The target is a PF04365 family protein from Leptospira: MNLLEDVFKRNIRITLERRRHFEEDHPEMFGQDEKIAECLSQPDQVRISKADSSVELFYKLFEATPVGRKYLCAVIKNRGEDLFLVTAYFTDKVKEGVVLYG

The starting binder is a nanobody (VHH) of 122 residues: QVQLVESGGGSVQAGGSLRLSCAASGSLSDFLIVGWYRQAPGKQRELVAAIIAGVILDYADFVKGRFTISRDNAKNTVYLQMNSLKPEDTAVYYCKADVLGDRGDGDIYDYWGQGTQVTVSS

Folding the sequences together gives this model.
């Protein structure tokens, strides 16, 4: 899957190379493509980093994951016409930032 | 084209502290992810800590607040402060950077340092 549409109707590029990297770093992310797609298209909230406004954080709470009830965080780099998934992982915490959605 | 050089490893007693440094030949602001991995003998290399997109700190569960990753952009250096060290922290620690390539195709390339040995004796 090369492109996913997000809540803002933007195309997010997801490469096999990036998927391999975050699955290696976060093995619990194996097989979680549907949750990533849902997090991008129907997030609970989207925040931008105060330190780098090109970095957007999509969060969605899932009641059941391989590691229990967790937020999924999808980290998006926005380069204008090229938006891509940098990484994804499960977390208990929503990072502070400027709220863009939700 | 990015070179990463680790330093600060060594031997320490359990409960002790070490600070690892990773000096980069490129600007840290160009790194998508930079972090530390470790590999103990007979085990797979595993994530210890990373700075994602310059702002998100990602720690492995085993760190449990004992390690802190940070960076100094003026020195192009990433640090791992390791406190309350345990014998199971004994490993070679590697710095890794994921950098967006300059070809315009959006490829991301990873670069690894040579590693620095950390030995924690009981």
């Amino acid at each position: 899957m090369n492109l996913l549409e997000d809540v803002f109707k933007r195309n997010i590029r997801i490469t096999l190379e990036r998927r391999r990297h975050f699955e290696e770093d976060h093995p619990e992310m194996f097989g979680q493509d549907e949750k990533i797609a849902e997090c991008l298209s129907q997030p609970d909230q989207v925040r931008i980093s105060k330190a780098d406004s090109s970095v957007e954080l999509f969060y969605k709470l899932f009641e059941a994951t391989p590691v229990g009830r967790k937020y999924l965080c999808a980290v998006i780099k926005n380069r204008g016409e090229d938006l891509f998934l940098v990484t994804a992982y499960f977390t208990d915490k929503v990072k502070e930032g400027v709220v863009l959605y939700g | 084209q990015v070179q990463l050089v680790e330093s600060g490893g060594g031997s320490v007693q359990a409960g002790g502290s070490l600070r690892l440094s990773c000096a980069a030949s490129g600007s840290l602001s160009d790194f998508l992810i930079v972090g530390w991995y470790r590999q103990a003998p007979g085990k797979q290399r595993e994530l210890v800590a990373a700075i994602i997109a310059g702002v998100i700190l990602d720690y492995a569960d085993f760190v449990k607040g004992r390690f802190t990753i940070s960076r100094d952009n003026a020195k192009n250096t990433v640090y791992l402060q390791m406190n309350s060290l345990k014998p199971e922290d004994t490993a070679v620690y590697y710095c890794k950077a994921d950098v967006l390539g300059d070809r315009g195709d959006g490829d991301i390339y990873d670069y690894w340092g040579q590693g620095t040995q950390v030995t924690v004796s009981s």

The site spans helices and strands of the target. The helices present the polar Glu17, Arg18, His21 and Asp25, while the strands mix nonpolar residues such as Val55, Val75, Phe84 and Val86 with Arg13, Lys77 and Thr87. Loops add Ser49, Ala51, Asp52, Arg79, Asp82 and Lys95, among others. Numbering is sequential along each chain and follows no antibody scheme.

All structures and outcomes are computed predictions, with nothing measured in the laboratory. Each mutant is made from, and compared with, the best binder so far, called the reference. The first reference is the starting nanobody, which cannot be placed on the target with confidence.

Ile33Pro alters CDR1, where the isoleucine has no assignable contacts. After this substitution, the binder is predicted to hold the target more loosely than the reference does. Its placement stays uncertain. Proline restricts the backbone, but no contacts are available to explain the loss.

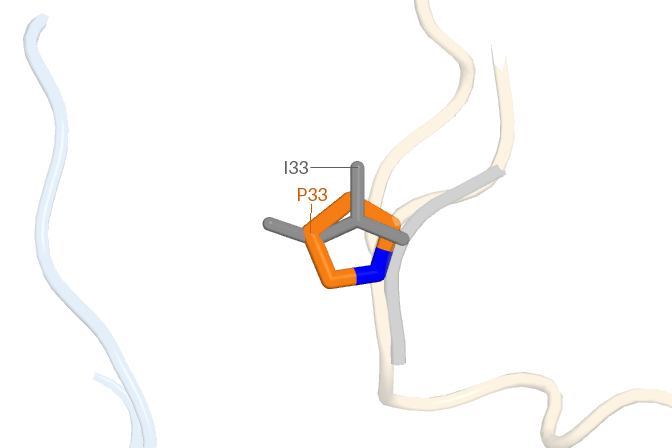
Ile33Pro, with the old side chain gray and the new one orange; target residues, blue in the close-ups, are too distant to be drawn here. Only one of the repeated predictions is pictured each time, with dashes for its possible hydrogen bonds; the text counts only contacts that most of the models share.

Leu32Phe changes the neighboring CDR1 residue, whose partners are also unknown. With phenylalanine in the binder, predicted affinity falls. No reliable binding mode emerges to show why the larger, aromatic side chain fares worse.

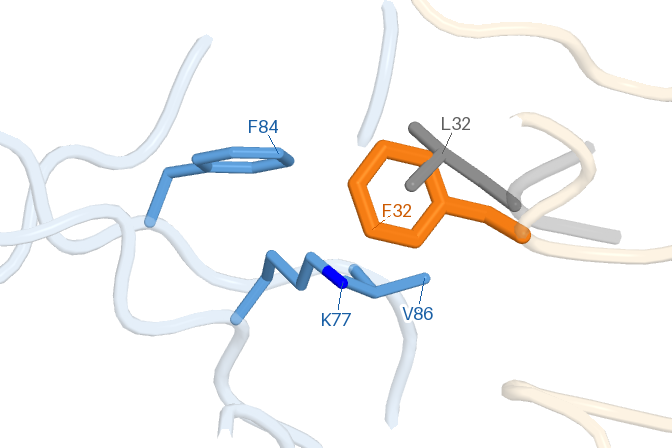
Leu32Phe with target Lys77, Phe84 and Val86.

Gly106Trp puts a bulky ring on a CDR3 residue with no defined contacts. The substitution is expected to leave affinity about where it was. The complex remains unresolved, and the reference keeps its glycine.

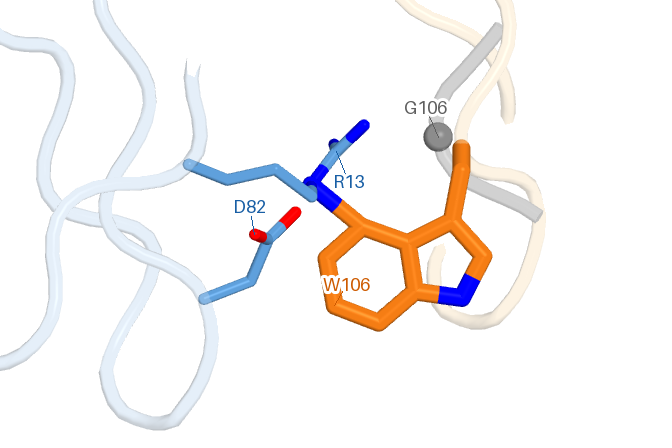
Gly106Trp with target Arg13 and Asp82.

Leu32Phe/Ile108Leu pairs the CDR1 phenylalanine with a change of branching in CDR3, again at positions without known partners. Once both are introduced, the nanobody becomes a weaker binder in the prediction. Its position is still undefined. Leu32Phe is unfavorable alone, so the loss says little about Ile108Leu.

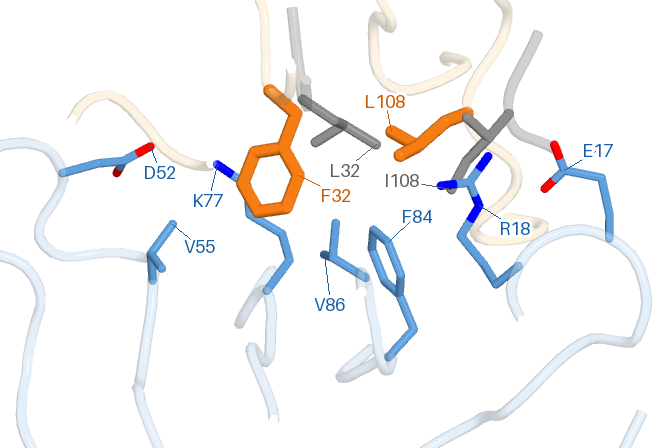
Leu32Phe/Ile108Leu with target residues including Glu17, Arg18, Phe84 and Val86.

Asp58Glu lengthens an acidic CDR2 side chain that has no established contact. After the change, the modelled hold on the target is looser than that of the reference. The charge is conserved, which suggests that length or backbone preference matters, but there is no dependable structure to confirm this.

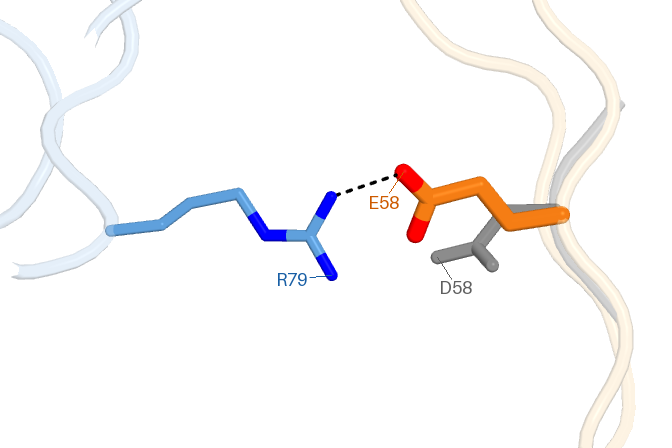
Asp58Glu with target Arg79.

Val55Gly removes a branched side chain from the binder's CDR2, where contacts are likewise undefined. With glycine in place, predicted affinity rises sharply. The nanobody now docks with confidence, and the Gly55 backbone forms a hydrogen bond to target Lys95. Glycine probably permits a turn or a close approach that valine hinders. This mutant becomes the reference.

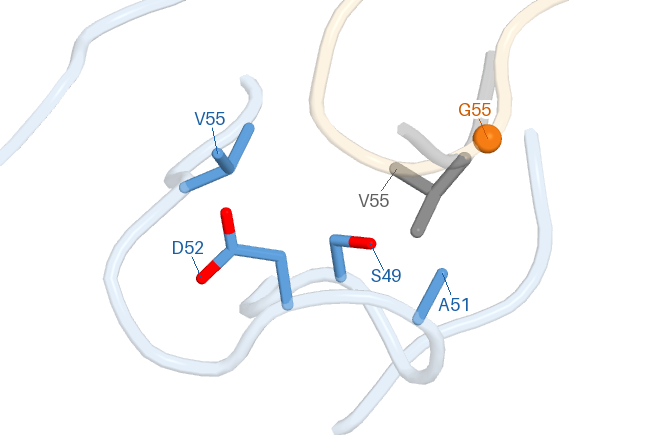
Binder Val55Gly with target Ser49, Ala51, Asp52 and Val55.

Asp102Glu/Gly106Asp alters CDR3, where Asp102 has no persistent partner and Gly106 only grazes target Arg13 and Asp82. The pair is expected to lower affinity greatly. The defined binding mode is lost. An added carboxylate near target Asp82 could be unfavorable, but the two substitutions cannot be separated here.

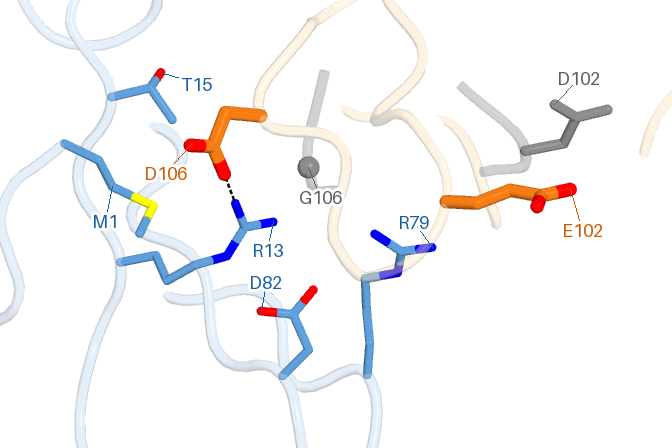
Asp102Glu/Gly106Asp with target residues including Arg13, Arg79 and Asp82.

Gly54Ile replaces a CDR2 glycine whose backbone hydrogen-bonds to target Ser49. Once isoleucine is introduced, the nanobody is predicted to be a weaker binder. Ile54 rests against target Ala51, and the hydrogen bond is gone. A small nonpolar contact apparently does not make up for the backbone interaction.

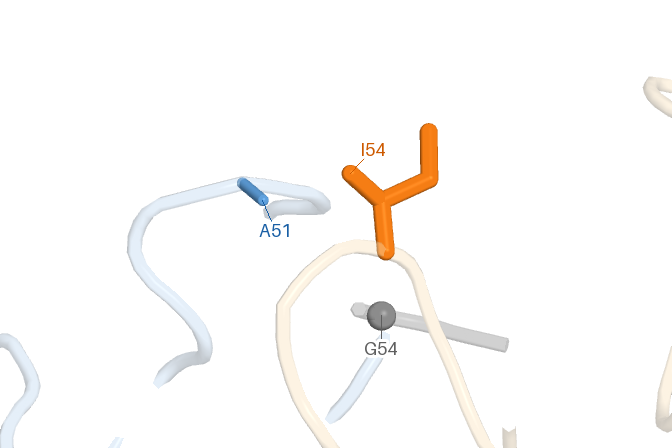
Gly54Ile with target Ala51.

Gly54Tyr/Gly106Asp changes the glycine bonded to target Ser49 together with the one beside target Arg13 and Asp82. After these substitutions, the binder is computed to grip the target less tightly than the reference does. Tyr54 lies against target Asp52 without the Ser49 bond, while binder Ala53 gains contact with target Val55. Asp106 meets target Arg13 but sits near the like charge of Asp82. Neither substitution is isolated, although both replacements of Gly54 give up the same hydrogen bond, a plausible shared cause.

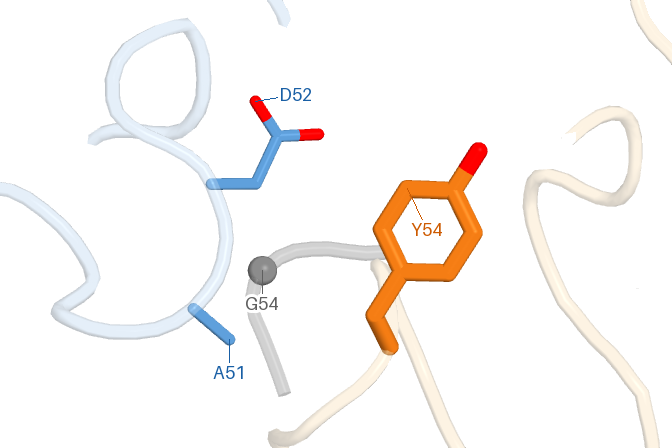
Gly54Tyr with target Ala51 and Asp52.

Ile52Phe/Gly55Tyr places two aromatic rings in CDR2, where Ile52 contacts target Thr87 and the Gly55 backbone bonds to target Lys95. With both in the binder, predicted affinity falls steeply, and the nanobody no longer docks reliably. Both valine and tyrosine at position 55 accompany an undefined complex, consistent with a need for glycine, though Phe52 may contribute.

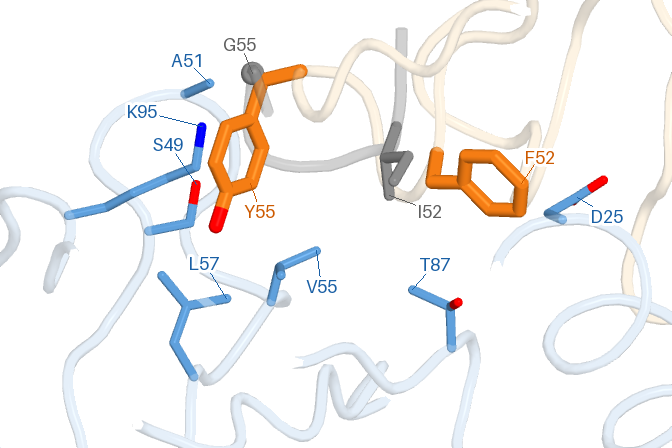
Ile52Phe/Gly55Tyr with target residues including Ser49, Leu57, Thr87 and Lys95.

Asp58Asn/Asp98Tyr removes two negative charges. Asp58 in CDR2 hydrogen-bonds to target His26, and Asp98 in CDR3 forms a salt bridge with target Arg18. The combination is expected to reduce affinity severely. No trustworthy placement remains. Tyrosine cannot replace the salt bridge, a likely cost, but the share due to Asn58 is unknown.

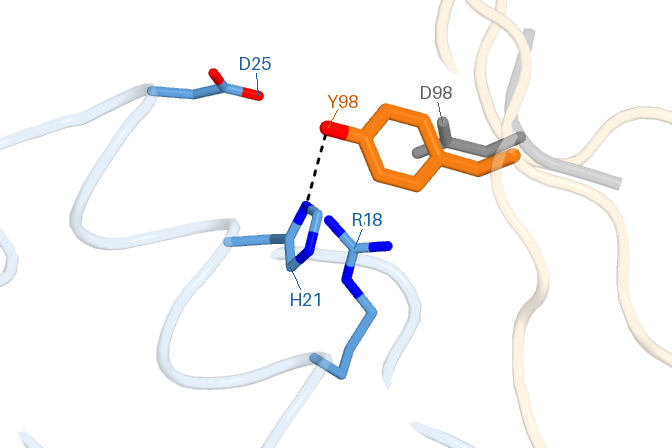
Asp98Tyr with target Arg18, His21 and Asp25.

Ala53Ile/Gly106Asp enlarges two lightly engaged residues: Ala53 in CDR2 brushes target Val55 and Val75, as Gly106 does target Arg13 and Asp82. Once the pair is introduced, the nanobody becomes a tighter binder in the prediction. Ile53 nestles against target Val55, Lys77 and Val86. Asp106 contacts target Arg13, makes a backbone hydrogen bond to it and forms a salt bridge with target Arg79, though the acidic Asp82 is close. Target His21 gains packing from binder Ile33 and loses a hydrogen bond from binder Lys96.

Fuller nonpolar packing and the new polar bonds may both help, and both substitutions pass into the reference. Since Asp106 is compatible with a defined complex, the collapse with Asp102Glu/Gly106Asp may stem from Glu102 or from that particular combination.

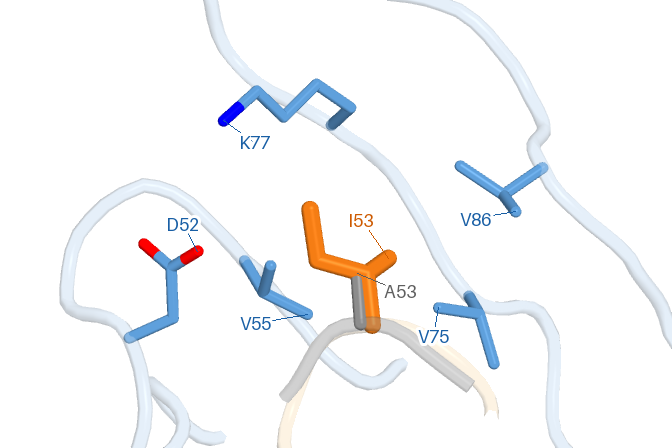
Ala53Ile with target Asp52, Val55, Val75, Lys77 and Val86.

Ile33Tyr/Ile52Leu replaces Ile33 in CDR1, which lies against target His21 and Val86, and Ile52 in CDR2, which now touches target Val75 and Thr87. After these changes, the predicted hold on the target is far looser than that of the reference. The binder's placement becomes uncertain. A large ring or altered branching could spoil a close fit, and either substitution may be responsible.

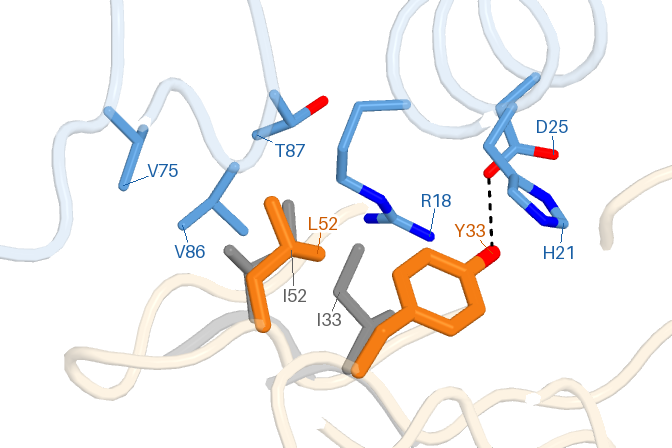
Ile33Tyr/Ile52Leu with target residues including His21, Val75, Val86 and Thr87.

Ile33Asn/Asp58Asn puts neutral amides in place of the isoleucine against target His21 and Val86 and the aspartate bonded to target His26. With the two asparagines, computed affinity drops markedly, and no clear binding mode survives. Asparagine is probably a poor partner for target Val86. However, Asp58Asn occurs in both this mutant and Asp58Asn/Asp98Tyr, so the lost carboxylate may matter too.

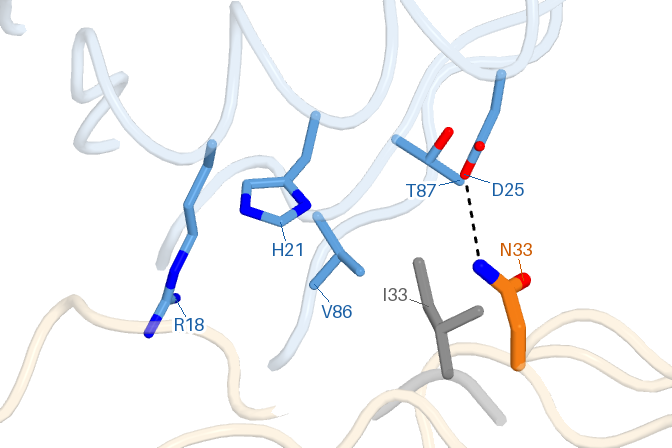
Ile33Asn with target Arg18, His21, Asp25, Val86 and Thr87.

Leu28Ile/Asp107Glu makes conservative changes in CDR1 and CDR3, at residues with no lasting contact with the target. The pair is expected to raise affinity, and it is carried into the reference. Neither new side chain engages the target consistently, so the contacts do not explain the gain. An indirect effect on loop shape is possible.

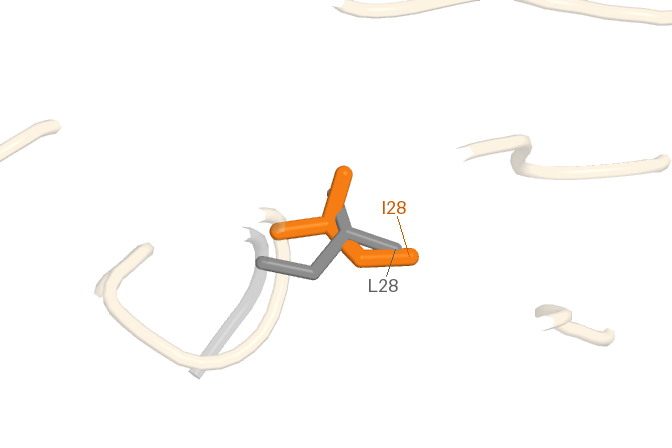
Leu28Ile, with no target residue near enough to be drawn.

Asp105Pro replaces a CDR3 aspartate that only skims target Arg79. Once proline is introduced, the nanobody is predicted to be a tighter binder, and it becomes the reference. Pro105 sits against target Arg13 and Phe84, and neighboring contacts shift. Binder Asp106 switches its salt bridge from target Arg79 to Arg13 and is no longer close to Asp82. Target Arg79 gains a backbone hydrogen bond with binder Asp102 and loses contact with binder Leu100. Proline likely supplies nonpolar surface while holding the loop in a shape with less charge repulsion.

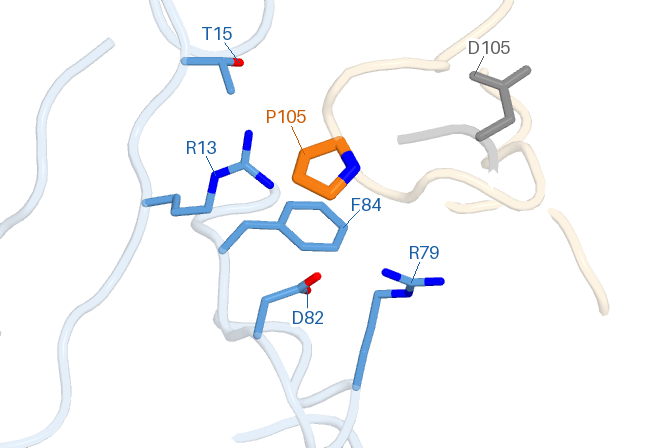
Asp105Pro with target Arg13, Thr15, Arg79, Asp82 and Phe84.

Leu100Trp enlarges a CDR3 residue that rests on target Phe84. After this substitution, the binder is modelled as holding the target more loosely than the reference does. Trp100 keeps the Phe84 contact and also reaches target Lys77 and Arg79, so lost contacts do not account for the result. The indole may fit this space less well than leucine, which is retained.

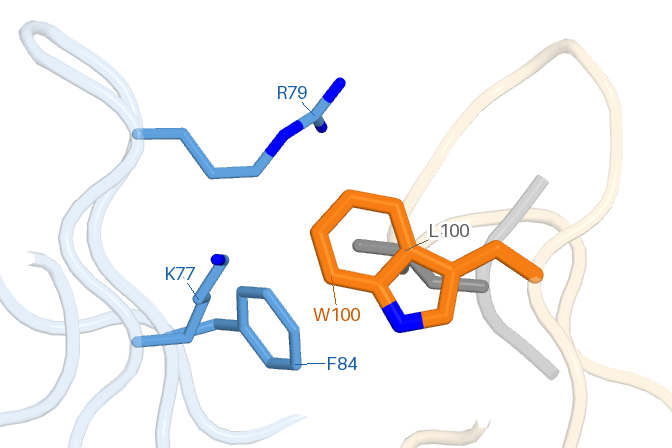
Leu100Trp with target Lys77, Arg79 and Phe84.

The best design overall carries Leu28Ile/Ala53Ile/Val55Gly/Asp105Pro/Gly106Asp/Asp107Glu. It has a confidently modelled interface and is predicted to bind far more tightly than the starting nanobody.

Its sequence is: QVQLVESGGGSVQAGGSLRLSCAASGSISDFLIVGWYRQAPGKQRELVAAIIIGGILDYADFVKGRFTISRDNAKNTVYLQMNSLKPEDTAVYYCKADVLGDRGPDEIYDYWGQGTQVTVSS

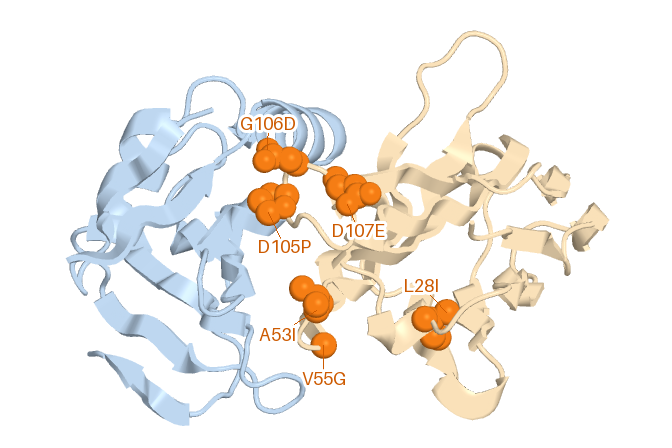
The whole final complex, with the target pale blue, the binder pale orange and the side chains that differ from the start as orange spheres.

Against this target, the predictions favor a binder that covers the strands with medium-sized aliphatic side chains. Binder Leu32, Ile33 and Ile53 gather around target Val86, while binder Leu32, Leu100 and Pro105 meet target Phe84. Binder Ile52 covers target Thr87, and binder Ile56 covers target Leu57 and Val75. Glycine is favored at binder positions 54 and 55, where the backbone bonds to target Ser49 and Lys95. Gly55 and Pro105 have the most direct support, since each improves predicted binding as a single substitution.

Around this core, the predictions favor aspartates with specific partners: binder Asp58 with target His26, binder Asp98 with target Arg18 and His21, and binder Asp106 with target Arg13. On the helical side, binder Ile108 lies against target Glu17 and Arg18, and framework Tyr37 and Leu47 meet target Asp25, the tyrosine with a hydrogen bond. Binder Asp110 remains near the like charge of target Glu17, with untested consequences.

The predictions argue against phenylalanine at binder position 32, proline at 33, bulky side chains at 54, valine at 55, glutamate at 58 and tryptophan at 100. Other replacements of Ile33, Ile52, Gly55, Asp58 and Asp98 accompany large predicted losses, although only in pairs. Overall, they favor close aliphatic packing, a glycine-rich CDR2 turn and paired charges over added aromatic bulk.